Biochemist: The target is CheD, a probable bacterial chemoreceptor glutamine deamidase: MPIFIGVGEFGVSNRIGEVLKTMALGSCIAVIALAPQKGVAGLLHIQLPESSINPGLAADKPGMFADTGIPLLLQLLQQAGCSQKELTIKLAGAAQILDPNNTFSIGKRNYLATKKFLWANRLFPKPEDVGGNFSRTVVLTVGQEKVLLSCPSRGEWVF

The starting minibinder is: MEKLILKVIRLFVKFFFKRGKNMNIPFTLNGIRFEYKAKKDGDNYIFRFRLRKDDGKMKEIVIVETEEEIKEVLKDGSELFKELEKAIKEVFR

A model of the two together, with the target as the first chain:
Amino acid sequence: MPIFIGVGEFGVSNRIGEVLKTMALGSCIAVIALAPQKGVAGLLHIQLPESSINPGLAADKPGMFADTGIPLLLQLLQQAGCSQKELTIKLAGAAQILDPNNTFSIGKRNYLATKKFLWANRLFPKPEDVGGNFSRTVVLTVGQEKVLLSCPSRGEWVF
Amino acid sequence: MEKLILKVIRLFVKFFFKRGKNMNIPFTLNGIRFEYKAKKDGDNYIFRFRLRKDDGKMKEIVIVETEEEIKEVLKDGSELFKELEKAIKEVFR
């Protein structure tokens, strides 16, 4: 049975074959952390770029924000048996929502903040499947390097 | 699993002292949903780990101790550390 990682949540598993899944990502971004040779994976579902936007929410749900969520994901991965050197980081989501009165979309802000805080931890995501104007559902399986993405209008693909 | 949960409990206890603010951290580890809450209440620190097991029942591990005694929870082989290990075993029994 898949384990759903909801908005502002994160999870880690060292049980090979366990499935972690988001629901459809709009402007949210998924941080996908994989160490298939160690049998460890993690998934973080960020909705907002930085905790300064809502410090109270950051205290109650730190996975909502890139700056508070990313360190917690990495620490949990380390406890599960994986060092940062062993991680492949992938990004998915961060779609651009129609916003005629905004010069900078929330999806793009999420993407840039996520890259900033990953880079601050010397982590460089590769590959990325971000942007566009469509939703993505993420499915990862512990022990596998390929990640399944889906969108109702586009079908399924891997990256 | 019991050893991993012990490591994670000790990590979050240490993280609370580093941050110094009330905390609520929901997370999932190996398919089990956890909610970690931490606060200071007078001279006591309260660390609560609530979890939902496969049977849908809620279980929890609660640590209520003074700052000095919490330092003992972080020491391997202390009496409070052994009580924590016992509590984890009972939750997963």

Where do they meet?

Structural biologist: Every structure and outcome here is a computed prediction, with no measurement behind it. The binder's first helix lies against a target helix bearing Leu72, Gln75, Leu76 and Gln79. The binder's first strand pairs with the target's strand at Phe10 and Val12, and at one end reaches a target patch running from Ala59 to Pro62.

Biochemist: Taking substitutions in the binder, does Lys7Arg reduce affinity?

Structural biologist: Yes, predicted affinity decreases. Lys7, in the first helix, only grazes the target's Gln79, and with arginine the model cannot place the binder confidently. The charge is unchanged, and so faint a contact doesn't explain the loss.

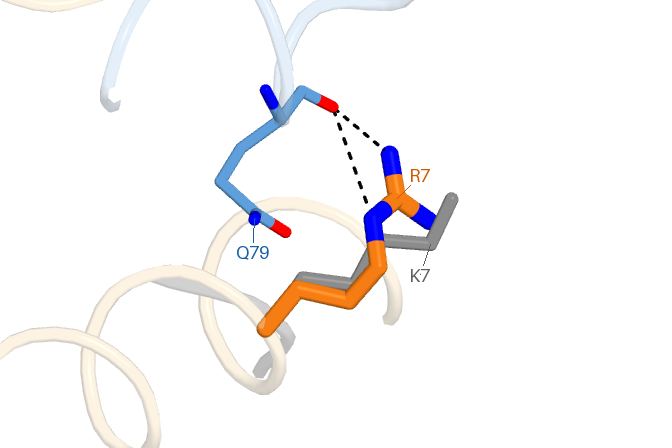
Lys7Arg beside the target's Gln79, with the old side chain gray, the new one orange and target residues blue. Each close-up shows one of several predicted models, with close polar atoms joined by dashes; the text goes by what most predictions agree on, which may be fewer bonds.

Biochemist: Is Val8Gln with Pro26Val a gain or a loss?

Structural biologist: A predicted loss, with no reliable pose. Helix residue Val8 rests on the target's Leu76, and strand residue Pro26 on its Lys61. Polar glutamine may suit a leucine surface poorly, but losing the rigid proline could matter too.

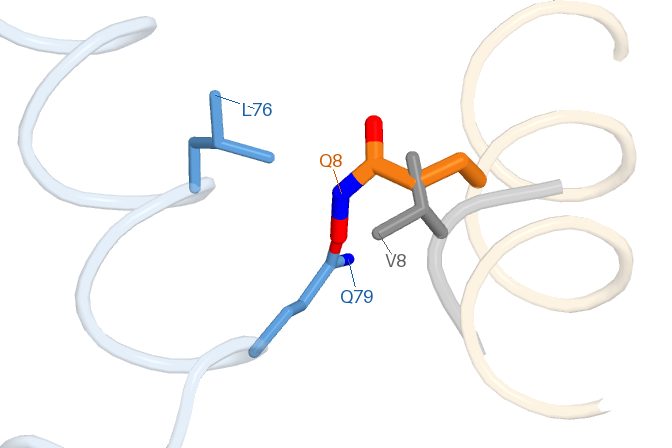
Val8Gln with the target's Leu76 and Gln79.

Biochemist: How do Leu11Arg and Arg19Ala affect the favourability of binding?

Structural biologist: It goes down in the prediction, and the pose becomes uncertain. On the helix, Leu11 lies against the target's Gln75 and Gln79, while Arg19 just brushes its Ala59. I suspect the charge replacing a packed leucine, though the effects aren't separable.

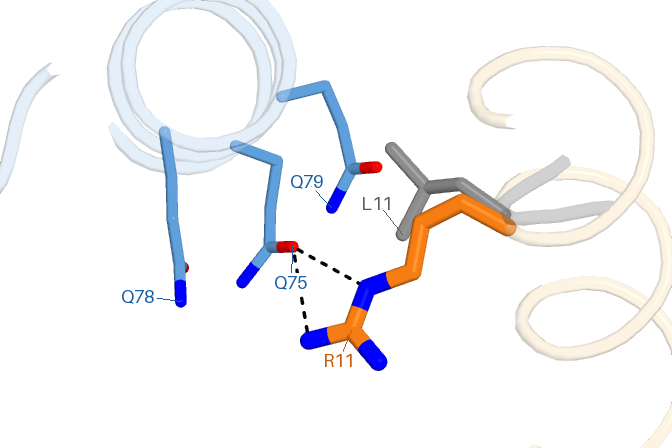
Leu11Arg with the target's Gln75, Gln78 and Gln79.

Biochemist: Does Asp54Pro favour or disfavour binding?

Structural biologist: Neither, by the model. This loop position makes no lasting target contact with either residue, and apparently tolerates proline's constrained backbone. The starting design remains the running best.

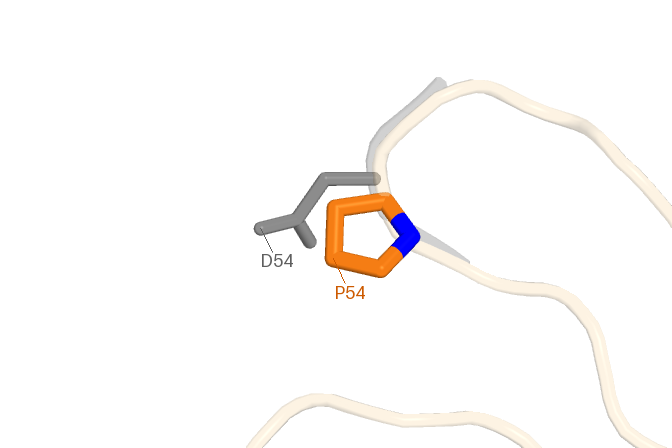
Asp54Pro, with no target residue near enough to draw.

Biochemist: Would a design with Leu11Phe, Asn24Ser and Leu29Ala bind more weakly or more strongly than the running best?

Structural biologist: Much more weakly, the model suggests, and it finds no convincing pose. Besides Leu11's helix packing, this disturbs both ends of the strand: Asn24 hydrogen-bonds to the target's backbone at Ala59 and Asp60, and Leu29 covers its Val12 and Leu76. Alanine could leave a hydrophobic gap, but no single substitution can be blamed.

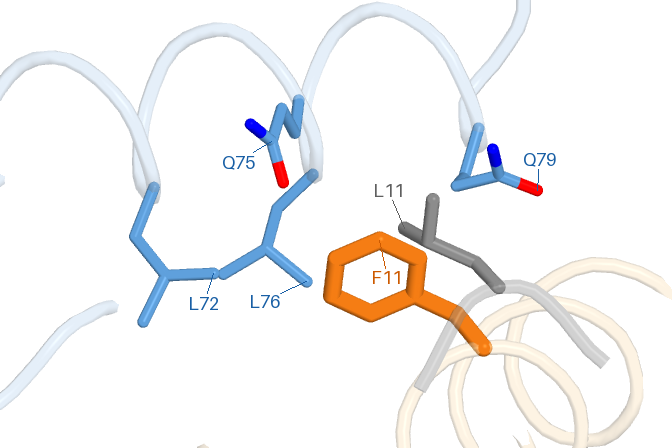
Leu11Phe with the target's Leu72, Gln75, Leu76 and Gln79.

Biochemist: I claim Leu4Phe, Leu11Phe and Thr28Ile make a better binder. Agree or disagree?

Structural biologist: Agree, it is predicted to bind better, and becomes the running best. Where Leu4 meets only the target's Gln79, Phe4 also reaches Val12 and Ala80. Phe11 adds the target's Leu72 to its glutamine contacts. Ile28, β-branched like threonine and so suited to a strand, keeps the backbone pairing while shifting its packing from the target's Ile3 to Ile5 and Glu9.

The binder's Phe12 also settles onto Leu76, although its Ile25 loses Leu72 and its Leu29 loses Val12. Broader nonpolar coverage plausibly explains the gain, with the credit shared. Evidently Leu11Phe is tolerable in this company.

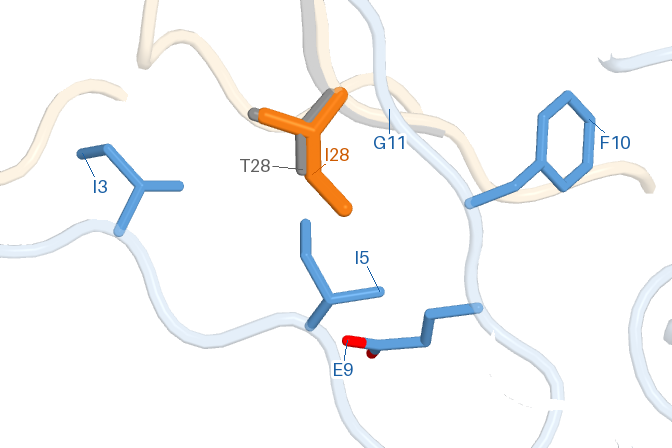
Thr28Ile with the target's Ile3, Ile5, Glu9, Phe10 and Gly11.

Biochemist: Do Val8Ala and Phe12Met reduce affinity?

Structural biologist: Yes, predicted affinity falls sharply, and no dependable pose remains. Both helix residues lie on the target's Leu76, with Val8 also meeting Gln79. Shortening one and swapping the other's ring for a flexible chain probably undermines that shared packing.

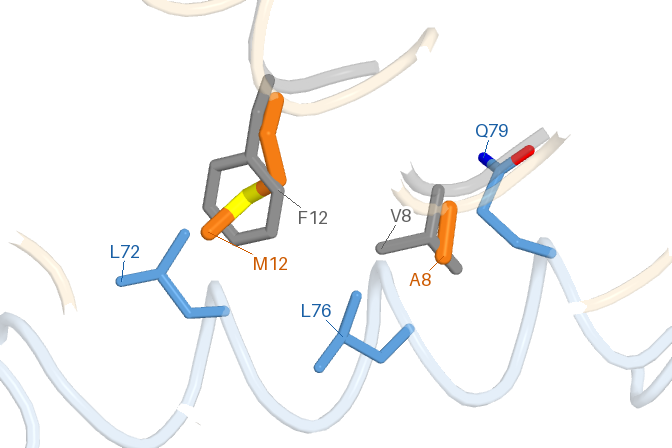
Val8Ala and Phe12Met with the target's Leu72, Leu76 and Gln79.

Biochemist: Would you call Lys7Asp with Arg33His a gain or a loss?

Structural biologist: A predicted gain, and both are carried forward. Lys7 by now packs against the target's Gln79, which Asp7 hardly reaches. In the second strand, Arg33 forms a salt bridge with the target's Glu9 and a hydrogen bond to its Phe4 backbone; His33 merely skims Phe4. The binder's Asn30 also loses a backbone hydrogen bond to the target's Arg15. With contacts only disappearing, they don't explain the improvement.

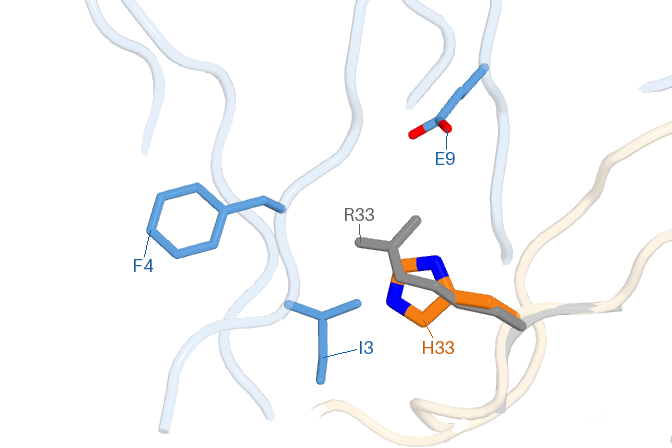
Arg33His with the target's Ile3, Phe4 and Glu9.

Biochemist: What does Asn24Ile do to the favourability of binding?

Structural biologist: It drops steeply in the model, which can no longer settle on a pose. In the running best, Asn24 only lightly touches the target from Ala59 to Pro62. Still, isoleucine has no side-chain hydrogen bonds to offer beside the charged Asp60 and Lys61, so I infer that this spot prefers a polar amide.

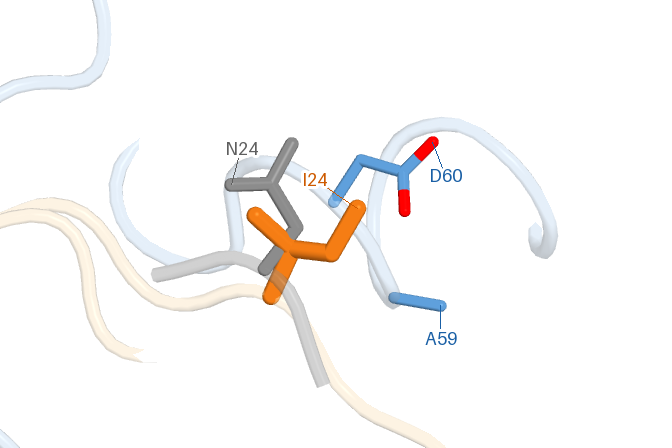
Asn24Ile with the target's Ala59 and Asp60.

Biochemist: Comment on whether Asp7Arg, His33Arg and Gly56Glu favour binding.

Structural biologist: They strongly disfavour it in the prediction. Yet Arg7 hydrogen-bonds to the target's Gln79 backbone, and Arg33 recovers its bonds to Glu9 and Phe4. Position 56, in the fourth strand, stays out of contact. The binder's Lys53 now approaches the target's Arg15, and that repulsion might contribute, as might losing glycine's backbone freedom. Extra polar bonds need not mean a better design.

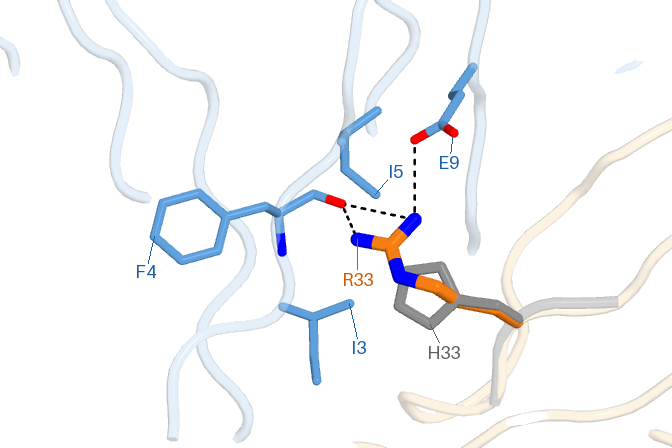
His33Arg with the target's Ile3, Phe4, Ile5 and Glu9.

Biochemist: Would the Glu68Lys design bind more weakly or more strongly?

Structural biologist: More strongly, the model expects, so it becomes the running best. Neither residue at this loop position holds a contact with the target. The charge reversal might act through the binder's fold or longer-range electrostatics, but the contacts give no answer.

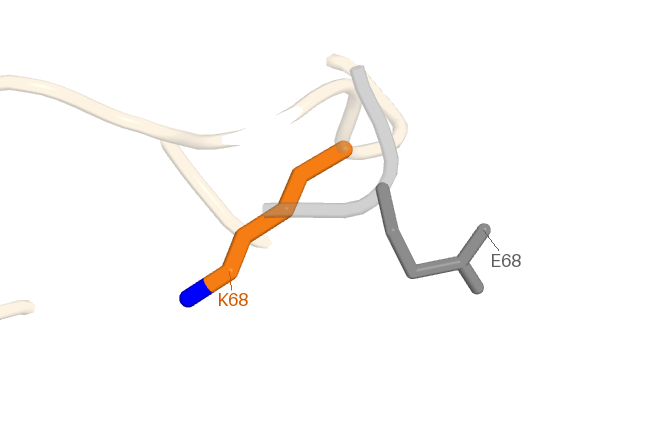
Glu68Lys, with no target residue close enough to show.

Biochemist: Suppose I claim Ile5Leu with Asp7Arg beats the running best.

Structural biologist: I disagree; it is predicted to bind worse. Helix position 5 stays clear of the target either way. Arg7 packs against the target's Gln79 and bonds to its backbone, far more than Asp7 does. However, the binder's Asn24 trades its hydrogen bond to the Asp60 side chain for one to the backbone, and its Ile28 leaves Glu9, even as its Ile25 gains Phe10 and Pro62. Every design with Arg7 has fared worse, including that substitution alone, which makes it the likelier culprit.

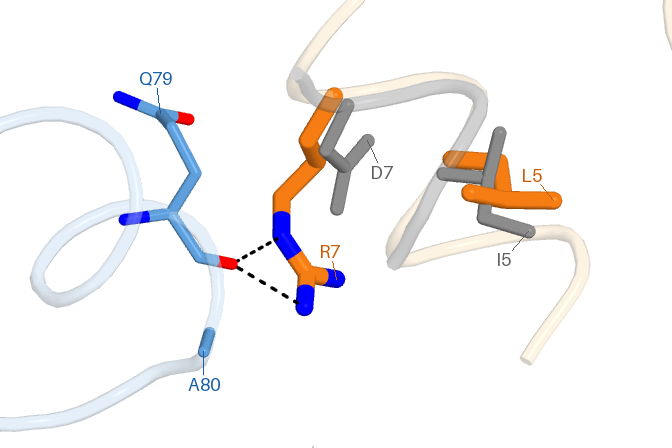
Asp7Arg and Ile5Leu with the target's Gln79 and Ala80.

Biochemist: Do Phe12Met and Met23Arg lower affinity?

Structural biologist: Yes, predicted affinity decreases greatly. Phe12 now spans the target's Leu72 and Leu76, whereas methionine holds neither. In the first strand, Met23 makes no stable contact, and Arg23 only brushes the target's Ala59 and Asp60, while neighbouring Asn24 loses its bond to Asp60. Both regions seem to suffer.

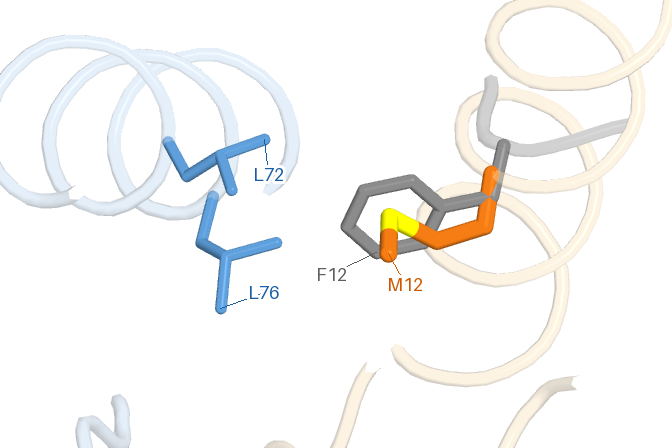
Phe12Met with the target's Leu72 and Leu76.

Biochemist: Are Phe12Leu, Ile25Phe and Leu29His together a gain or a loss?

Structural biologist: A large predicted loss, without a trustworthy pose. Leucine shrinks the side chain covering the target's Leu72 and Leu76. Phenylalanine adds bulk where Ile25 lightly meets the target's Phe10, Pro62 and Leu72. Histidine brings polarity where Leu29 rests on Leu76. Any of these could spoil the hydrophobic fit.

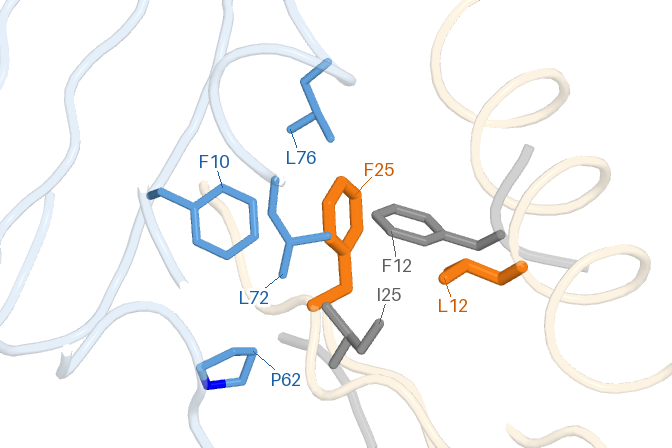
Phe12Leu and Ile25Phe, overlaid on the earlier design's pose, with the target's Phe10, Pro62, Leu72 and Leu76.

Biochemist: How does Met23Arg alone affect the favourability of binding?

Structural biologist: It goes down, by the model. Arg23 gains only a glancing touch on the target's Ala59, and the binder's Asn24 again loses its bond to Asp60. New packing by the binder's Ile25 on Pro62 and Phe27 on Leu76 apparently doesn't compensate. The loss is smaller than with Phe12Met included, which suggests that the Phe12 ring matters in itself.

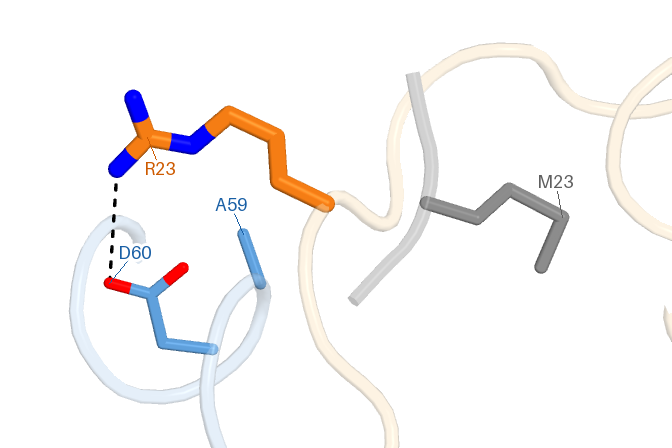
Met23Arg with the target's Ala59 and Asp60.

Biochemist: Do Met1Glu, Phe4Gly and Leu29Val favour or disfavour binding?

Structural biologist: They heavily disfavour it in the prediction. The terminal Met1's faint contact with the target's Asn14 disappears. Phe4 nestles among the target's Val12, Asn14, Gln79 and Ala80, whereas glycine scarcely reaches Asn14 and Gln79 and tends to destabilize helices. Val29 meets the target's Val12 instead of Leu76, which the binder's Phe27 picks up. Removing the ring is my main suspect, though it isn't isolated.

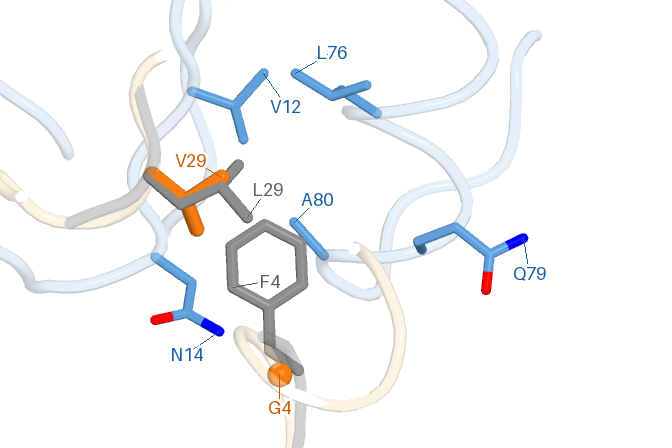
Phe4Gly and Leu29Val with the target's Val12, Asn14, Leu76, Gln79 and Ala80.

Biochemist: Would Arg10Ser bind more weakly or more strongly than the running best?

Structural biologist: More weakly, the model expects. Neither side chain engages the target, but the binder's Asn24 loses its bond to Asp60 and its Ile28 slips off Glu9, while its Met1 gains Arg15. Serine is a poorer helix former than arginine, so the effect may be indirect.

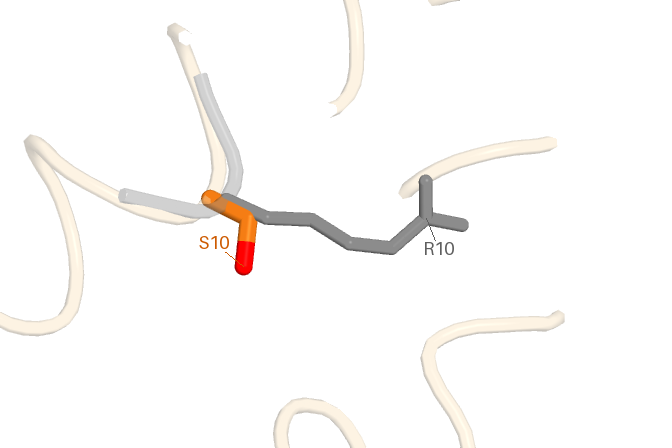
Arg10Ser, with no target residue within drawing range.

Biochemist: Which design is best overall?

Structural biologist: The one carrying Leu4Phe, Lys7Asp, Leu11Phe, Thr28Ile, Arg33His and Glu68Lys. It has a confidently modelled interface and is predicted to bind far better than the start: MEKFILDVIRFFVKFFFKRGKNMNIPFILNGIHFEYKAKKDGDNYIFRFRLRKDDGKMKEIVIVETEKEIKEVLKDGSELFKELEKAIKEVFR

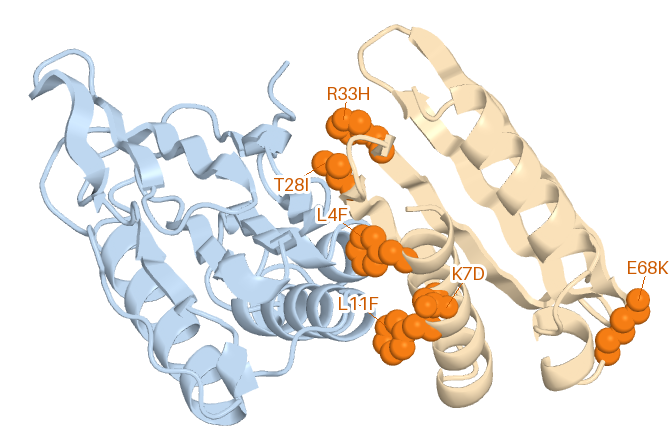
The whole final complex, with the target pale blue, the binder pale orange and side chains that differ from the start as orange spheres.

Biochemist: So what does this target want from a binder?

Structural biologist: The predictions favour a nonpolar helix face beside a paired strand. On the binder's helix, that means aromatic rings at 4, 11 and 12 and valine at 8, covering the target's Val12 and its helix from Leu72 to Ala80. Along the strand, Pro26 meets the target's Lys61, Phe27 its Phe10 and Leu29 its Leu76, while Ile28 packs on Ile5 and Glu9 and pairs with the backbone of Phe10 and Val12. Asparagines secure both ends, Asn24 bonding to the target's Asp60 and Asn30 to its Val12 and Asn14.

The predictions also favour Lys68, and Asp7 together with His33, for reasons the contacts leave open; the salt bridge to the target's Glu9 seems dispensable. They disfavour arginine at binder positions 7 and 23, isoleucine at 24 and serine at 10. Designs that shrink the hydrophobic side chains at 4, 8, 12 or 29, or put polar ones at 8, 11 or 29, also fare worse, though that evidence comes from combined substitutions.